# Nanobody Design Against a Secretion System C-terminal Sorting Domain-Containing Protein

The target is a Secretion system C-terminal sorting domain-containing protein from unclassified Bacteroidota.

Target sequence: MALSPNPALNVVKVLNAQEVERVVFYDTLGRKLASFTQDFETLEISNLPKGILLVEIGTLQGQTEIFKLLKI

Starting nanobody, the first baseline: QVQLVESGGGLVQPGGSLRLSCAASGFIGEIIFLGWYRQAPGKQRELVARFFPGGITNYADSVKGRFTISGDNAKNTVYLQMNSLKPEDTAVYYCNALIRHPRNPYDFDEYWGQGTQVTVSS

Folding the sequences together gives this model.
């Protein structure tokens, strides 16, 4: 799985999202900024703060991965 | 060299308790979080809990209300208090850290401990 584009301005897409059940965005202090359970091709993030975001992707099988995203 | 040292695993009966600890050392950058994953035989590794140094915590739904993560920032150590243990909590528990690179602040490295076995069986 991967995120595109990175850096991102308004929208980010989860590549190879067939197994994905959720995507959660956090700041580097751990505050939850947004949560998505569908439409992983068009995650709308224009209202999230600029800078480094931590992106947690959870799968239907219980796997969890964390990614870095630069929001511009 | 970054080291994550876990302790506290063992064998316990259902309904029992265990406390895990993980101490981080050998890093130069900023710890973003310390936390725990677990992996049962034949299953994928799953998040259990995260502790951010400012005090924010995250938990998997399956452990919420039974497990408590806490941290001692002065010792770069996190603790996982596991109460009301069930056979399905049986797994190897891995300490996990995300650490910001000191000279490239947009670069983060993820580290893993060796794991500690937790077995819940009557």
């Amino acid at each position: 799985m991967a995120l595109s584009p990175n850096p991102a301005l308004n929208v980010v897409k989860v590549l190879n999202a067939q197994e994905v059940e959720r995507v959660v965005f956090y700041d580097t202090l751990g505050r939850k900024l947004a949560s998505f359970t569908q439409d992983f091709e068009t995650l709308e993030i224009s209202n999230l703060p600029k800078g480094i975001l931590l992106v947690e992707i959870g799968t239907l099988q219980g796997q969890t991965e964390i990614f870095k995203l630069l929001k511009i | 060299q970054v080291q994550l040292v876990e302790s506290g695993g063992g064998l316990v009966q259902p309904g029992g308790s265990l406390r895990l600890s993980c101490a981080a050392s050998g890093f130069i950058g900023e710890i973003i979080f310390l936390g725990w994953y677990r992996q049962a035989p034949g299953k994928q590794r799953e998040l259990v809990a995260r502790f951010f140094p400012g005090g924010i915590t995250n938990y998997a739904d399956s452990v919420k209300g039974r497990f408590t993560i806490s941290g001692d920032n002065a010792k770069n150590t996190v603790y996982l208090q596991m109460n009301s243990l069930k056979p399905e909590d049986t797994a190897v528990y891995y300490c996990n850290a995300l650490i910001r690179h000191p000279r490239n602040p947009y670069d983060f490295d993820e580290y893993w401990g060796q794991g500690t076995q937790v077995t819940v069986s009557s």

Every structure and every verdict on binding below is computed from a modelled interface, not measured.

1. Problem: The first design puts tyrosine in place of Phe33 in CDR1 and tryptophan in place of Phe52 in CDR2. Does swapping one aromatic for another at both sites help? Solution: The pair is predicted to boost binding, and both changes join the baseline. Phe33 packed against target Ile66; Tyr33 only grazes target Leu54 and Ile66. Phe52 covered target Leu29 and Gly30, while Trp52 also reaches Tyr26, Thr28 and Leu54. The broader aromatic surface may be what helps, though the pair doesn't separate the two changes.

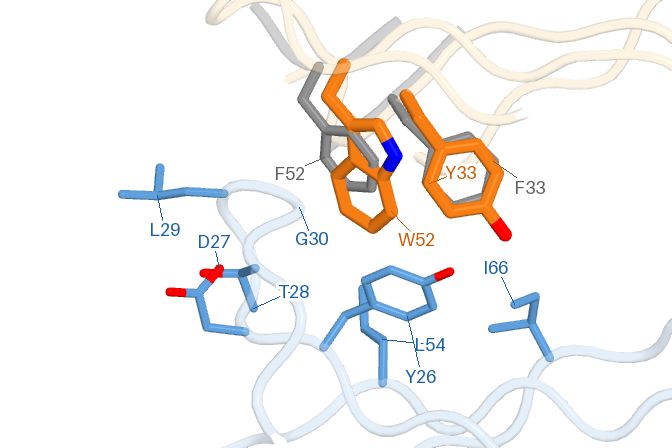
Phenylalanine to tryptophan at 52 and to tyrosine at 33, with target Tyr26, Thr28, Leu29, Gly30, Leu54 and Ile66; old side chains gray, new ones orange, target residues blue. Here and below, any dashes link polar atoms that lie close in one sampled model; the text counts only contacts that most of the models share.

2. Problem: Next come threonine in place of Ile28 in CDR1 and leucine in place of Phe108 in CDR3. Can the long CDR3 loop give up an aromatic ring? Solution: This design is superior by the score, and both changes are kept. Residue 28 has no steady target contact before or after. Phe108 lay against target Thr28, Ile52 and Lys68; Leu108 keeps only Lys68. Meanwhile the binder's Ile32 gains packing on target Thr28, and its Tyr37 on target Thr64. The smaller Leu108 may let neighbours settle better, but credit can't be divided.

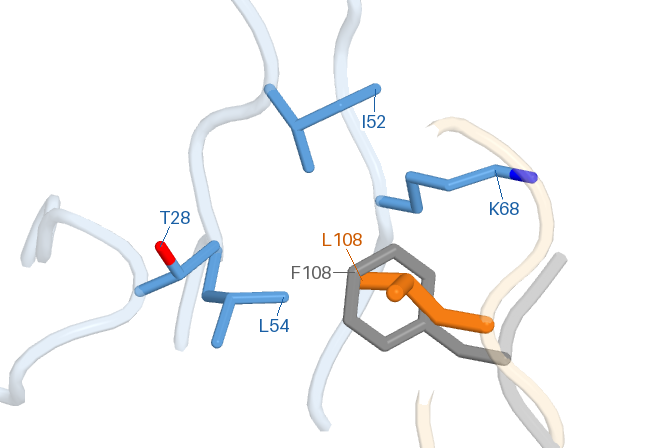
Phenylalanine to leucine at 108, with target Thr28, Ile52, Leu54 and Lys68.

3. Problem: Threonine replaces Asn58 in CDR2, and valine replaces Leu108 in CDR3. Are these modest trims tolerated? Solution: No; the predicted effect is strongly negative, and the baseline stands. Yet the contacts hardly move: residue 58 still brushes target Tyr26, and residue 108 still packs on target Lys68. The contacts don't explain so large a drop.

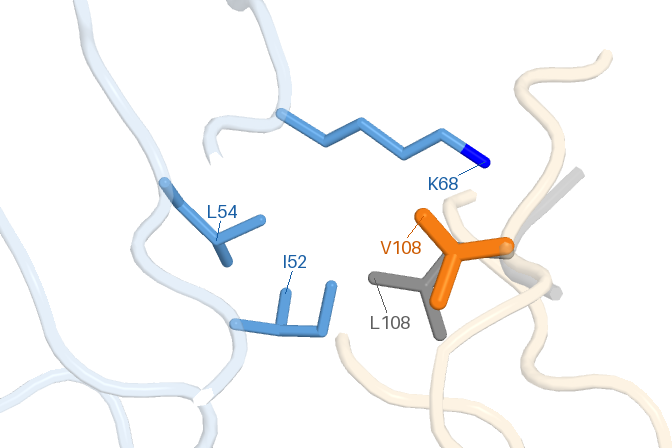
Leucine to valine at 108, with target Ile52, Leu54 and Lys68.

4. Problem: Here tyrosine takes the place of Asn58 in CDR2, and tryptophan that of Tyr106 in CDR3. Do two larger rings grip better? Solution: The design is predicted to bind far more weakly, so neither change is kept. Tyr58 touches target Arg22, Tyr26, Glu56 and Thr64, but only lightly. Trp106 holds target Ile52 and Leu70 and adds Gly51, but loses the backbone hydrogen bond that Tyr106 made to target Lys68. The binder's Trp52 also loses target Thr28 and Leu54. The added bulk may disturb better-packed neighbours.

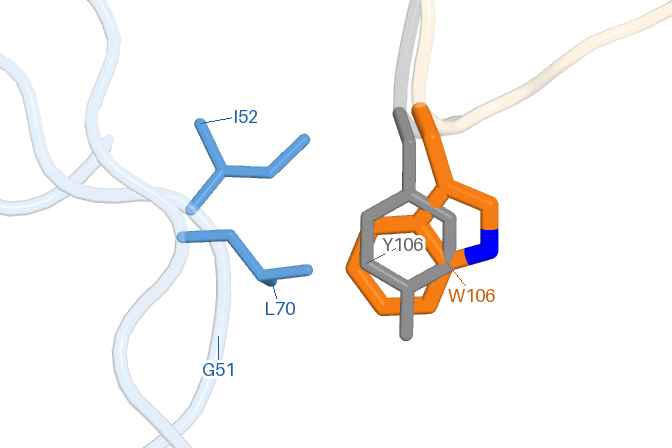
Tyrosine to tryptophan at 106, with target Gly51, Ile52 and Leu70.

5. Problem: Leucine alone replaces Trp52 in CDR2. Is an oily side chain enough here, without the ring? Solution: It is far inferior by the score, and Trp52 stays. The tryptophan packs on target Tyr26, Thr28, Leu29, Gly30 and Leu54; for Leu52 the model offers no placement reliable enough to read. Leucine is probably too small to cover that surface.

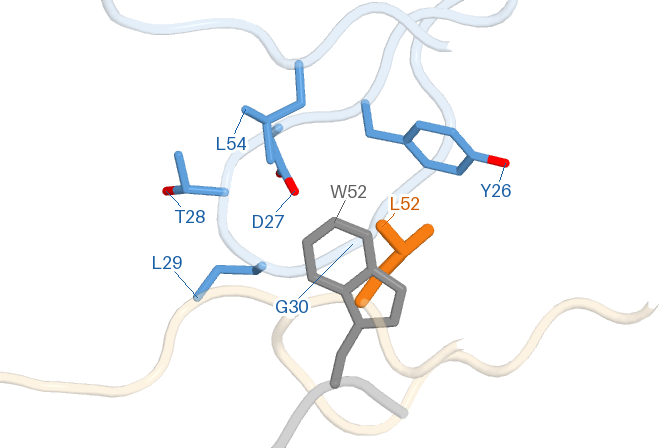
Tryptophan to leucine at 52, laid onto the earlier design's pose, with target Tyr26, Thr28, Leu29, Gly30 and Leu54.

6. Problem: Glutamine takes the place of Glu110, late in CDR3. What does removing one negative charge do? Solution: The predicted effect is positive, and Gln110 enters the baseline. Glu110 had no steady target contact; Gln110 lightly touches target Ile66. An uncharged side chain plausibly sits more easily beside an oily one.

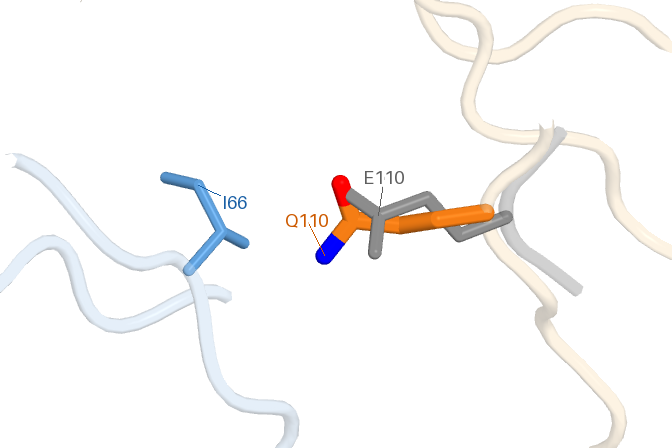
Glutamate to glutamine at 110, with target Ile66.

7. Problem: Two CDR3 changes arrive together: methionine in place of Arg100 and glutamate in place of Leu108. Could the new acid pair with target Lys68? Solution: The design is predicted to bind more weakly, and the baseline is unchanged. Arg100's hydrogen bond to target Thr28 gives way to Met100 packing on Lys68. Glu108 finds no steady contact, losing Leu108's backbone hydrogen bond to Lys68. The binder's Asp109 forms a salt bridge with Lys68, and Pro105 a backbone hydrogen bond to it, but Tyr106 loses its contacts with target Ile52, Lys68 and Leu70. Those losses may outweigh the new polar links.

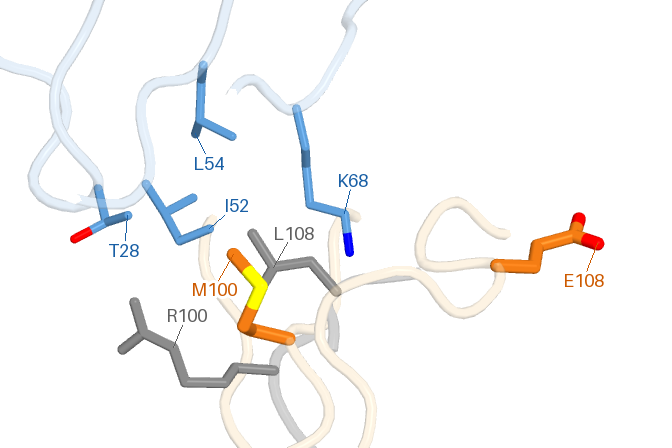
Arginine to methionine at 100 and leucine to glutamate at 108, with target Thr28, Ile52, Leu54 and Lys68.

8. Problem: Phenylalanine replaces Asn58 in CDR2, and glutamate replaces Asp107 in CDR3. Does a ring at 58 do better without a hydroxyl? Solution: Binding is predicted to diminish sharply, and both changes are dropped. Asn58 grazed target Tyr26 and Asp107 grazed target Lys68; neither replacement is placed with confidence. Such slight starting contacts don't account for the size of the loss.

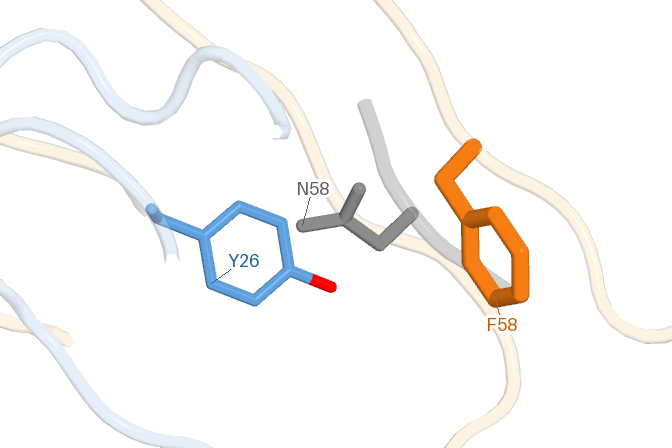
Asparagine to phenylalanine at 58, with target Tyr26.

9. Problem: Now glycine stands in place of Asn58, and phenylalanine in place of Tyr106. Can both positions be simplified? Solution: By the score this is far inferior to the baseline, which remains. Gly58 loses the light touch on target Tyr26. Phe106 still packs on target Ile52 and Leu70 but lacks the backbone hydrogen bond to Lys68. Elsewhere, the binder's Tyr37 loses target Thr64 and Arg100 loses its hydrogen bond to target Thr28. Several small losses may add up, with no single culprit identified.

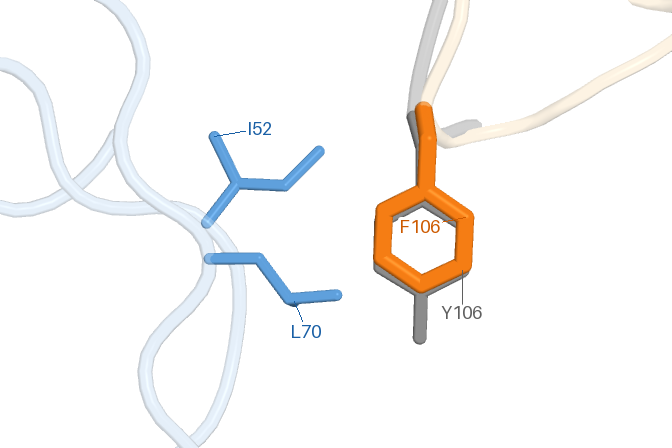
Tyrosine to phenylalanine at 106, with target Ile52 and Leu70.

10. Problem: In CDR2, lysine takes the place of Arg50 and tyrosine that of Ile56. Is keeping the positive charge at 50 sufficient? Solution: The predicted effect is strongly negative, and the baseline holds. Lys50 does preserve the salt bridge with target Glu56. Ile56 packed on target Gly30 and Arg31; Tyr56 packs on Leu29 and Gly30 instead. Arg100's hydrogen bond to target Thr28 disappears. That loss may contribute, but it seems small for so large a drop.

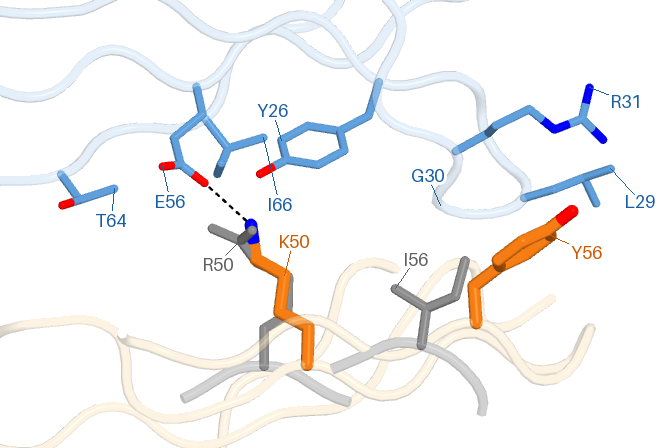
Isoleucine to tyrosine at 56 and arginine to lysine at 50, with target Leu29, Gly30, Arg31 and Glu56.

11. Problem: Lysine alone replaces Leu98, at the start of CDR3. Will a long charged chain do leucine's job? Solution: This design is predicted to bind much more weakly, so Leu98 stays. Leucine packs on target Leu54, whereas Lys98 has no dependable modelled position. Placing a charge against an oily neighbour is likely unfavourable.

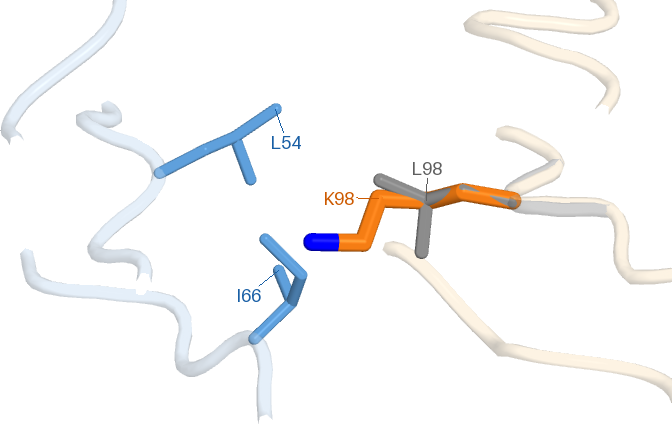
Leucine to lysine at 98, laid onto the earlier design's pose, with target Leu54 and Ile66.

12. Problem: Glutamate takes the place of Gly54 in CDR2, and glycine that of His101 in CDR3. Neither original residue has a steady target contact, so is there room to gain? Solution: The score barely moves, and the baseline is retained. Glu54 now packs on target Leu29, while Gly101 still contacts nothing steadily. An acid against an oily leucine probably earns little.

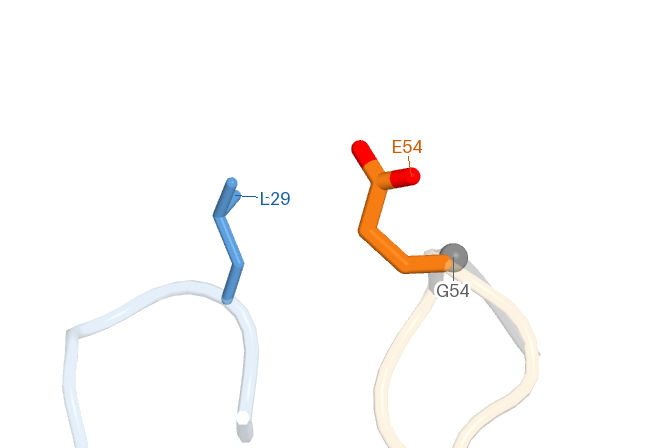
Glycine to glutamate at 54, with target Leu29.

13. Problem: Arginine replaces Asn58 in CDR2, and asparagine replaces Leu108 in CDR3. Does more polarity suit these sites? Solution: The pair is predicted to diminish binding greatly, and neither change is carried forward. Asn58's slight touch on target Tyr26 and Leu108's backbone hydrogen bond to target Lys68 are both replaced by uncertain placements. The model leaves no clear reason.

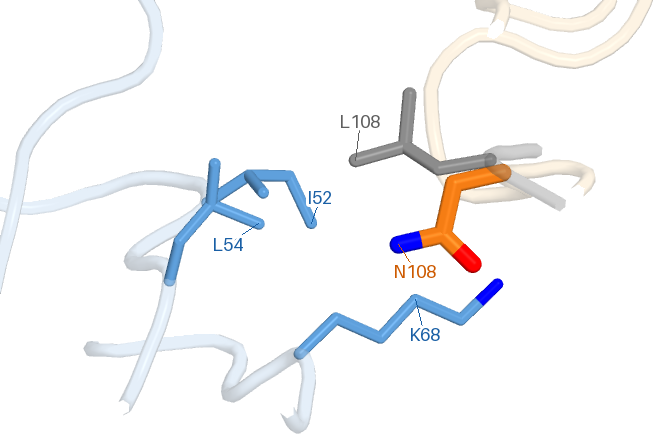
Leucine to asparagine at 108, laid onto the earlier design's pose, with target Ile52, Leu54 and Lys68.

14. Problem: Tryptophan in place of Tyr106 returns, this time alone. How does the larger CDR3 ring fare by itself? Solution: It is level with the baseline, which keeps Tyr106. Trp106 packs on target Ile52, Lys68, Leu69 and Leu70 and retains the backbone hydrogen bond to Lys68. Extra contact evidently brings no predicted gain. The result also suggests that tyrosine at 58 did most of the harm in the earlier pairing.

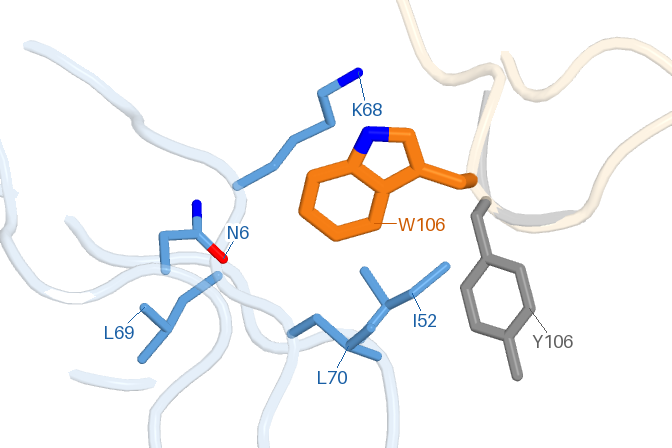
Tyrosine to tryptophan at 106, with target Ile52, Lys68, Leu69 and Leu70.

15. Problem: Valine takes the place of Gln110 in CDR3. Would an oily side chain suit target Ile66 better? Solution: No, it is inferior by the score, and Gln110 remains. The glutamine's light touch on Ile66 vanishes, perhaps because valine is too short to reach.

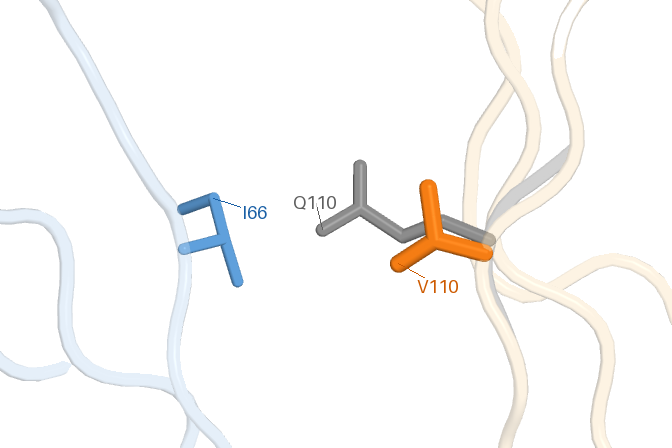
Glutamine to valine at 110, with target Ile66.

16. Problem: Serine replaces Ile32 in CDR1, and arginine replaces Tyr106 in CDR3. Can polar chains take over here? Solution: Binding is predicted to be far weaker, and the baseline stands. Ile32 packed on target Thr28; Tyr106 packed on target Ile52 and Leu70, with a backbone hydrogen bond to Lys68. Neither replacement is confidently placed. Losing oily and aromatic surface is a likely cause, and a positive charge near Lys68 may add to it.

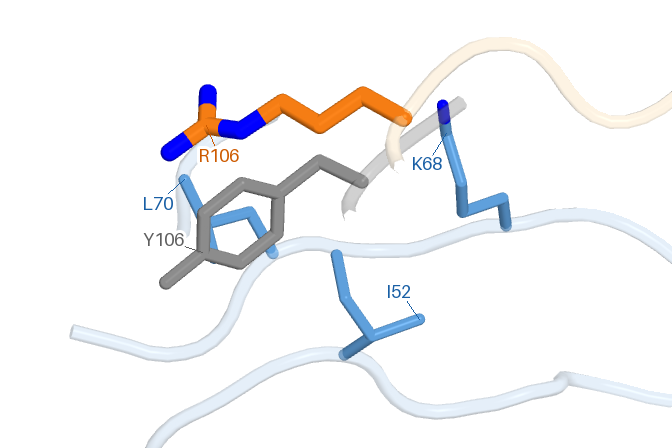
Tyrosine to arginine at 106, with target Ile52, Lys68 and Leu70.

17. Problem: In CDR3, isoleucine stands in place of Leu98 and aspartate in place of Arg100. Does a subtle change of shape offset a reversal of charge? Solution: The predicted effect is negative, so both are set aside. The whole pose shifts. Ile98 packs on target Leu54, Ile66, Phe67 and Lys68, but Asp100 trades the hydrogen bond to target Thr28 for packing on Ile52. Ile32 moves from target Thr28 to Ile52, Tyr33 gains Leu54 and Ile66, and framework Tyr37 and Leu47 both lose Thr64. The new contacts apparently don't repay the lost ones.

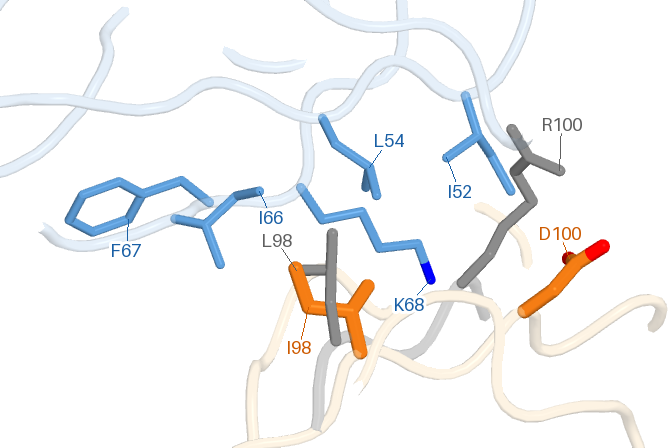
Leucine to isoleucine at 98 and arginine to aspartate at 100, the old binder laid onto the new pose, with target Ile52, Leu54, Ile66, Phe67 and Lys68.

18. Problem: Leucine in place of Trp52 is combined with tryptophan in place of Tyr106. Can a larger ring in CDR3 compensate for a missing one in CDR2? Solution: It can't by this prediction: the design is far inferior, and the baseline is unchanged. Neither new side chain has a trustworthy position. Since tryptophan at 106 is neutral alone, losing Trp52's broad surface is the likelier cause.

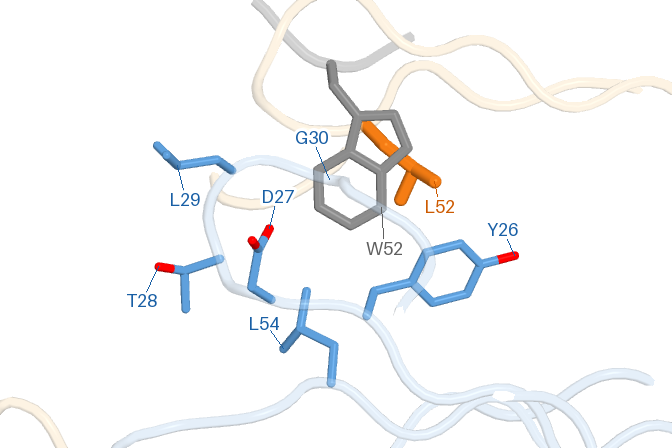
Tryptophan to leucine at 52, with target Tyr26, Thr28, Leu29, Gly30 and Leu54.

19. Problem: Serine alone replaces Arg100 in CDR3. Is a short polar side chain an adequate substitute? Solution: It is predicted to bind more weakly, and Arg100 is kept. The arginine's hydrogen bond to target Thr28 goes, and Ser100 makes no steady contact. Serine is probably too short to reach.

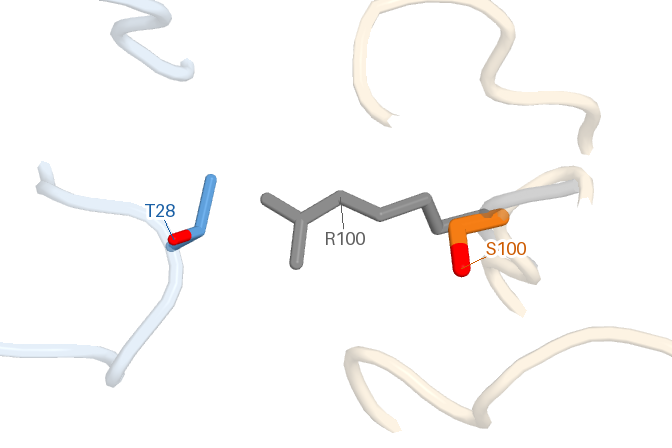
Arginine to serine at 100, with target Thr28.

The best design carries Thr28, Tyr33, Trp52, Leu108 and Gln110, and is predicted to bind far more tightly than the start, through an interface modelled with moderate confidence.

Final sequence: QVQLVESGGGLVQPGGSLRLSCAASGFTGEIIYLGWYRQAPGKQRELVARFWPGGITNYADSVKGRFTISGDNAKNTVYLQMNSLKPEDTAVYYCNALIRHPRNPYDLDQYWGQGTQVTVSS

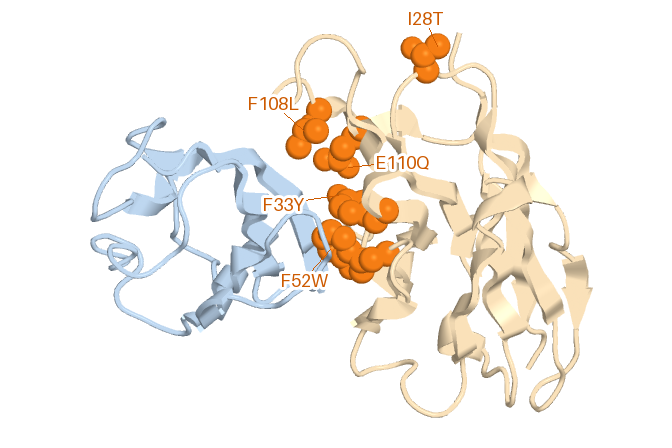
The whole final complex, target pale blue and binder pale orange, with side chains that differ from the start as orange spheres.

What this target wants from a binder

The predictions favor a broad aromatic at binder position 52, where tryptophan covers target Tyr26 to Gly30 and Leu54; leucine fails there, even alone. Position 98 favors an oily side chain against target Leu54 and rejects lysine. Position 106 favors a large aromatic over target Ile52 and Leu70: tyrosine and tryptophan score alike, while phenylalanine and arginine were tried only in losing pairs.

Polar reach matters too. Arginine at 100 is favored for its hydrogen bond to target Thr28, and glutamine at 110 beats both glutamate and valine. Arginine at 50 pairs with target Glu56; lysine keeps that bridge, but its design, which also changed Ile56, does far worse.

Some lessons stay tentative. Leucine at 108 came in with a winning pair, and valine, glutamate and asparagine there all sat in losing ones. Every replacement of Asn58 accompanied a large predicted loss, always beside another change, so leaving it alone looks prudent even though its contact is slight. The predictions advise against charge facing the oily patch, against shortening side chains that reach the target, and against assuming that more contacts mean tighter binding.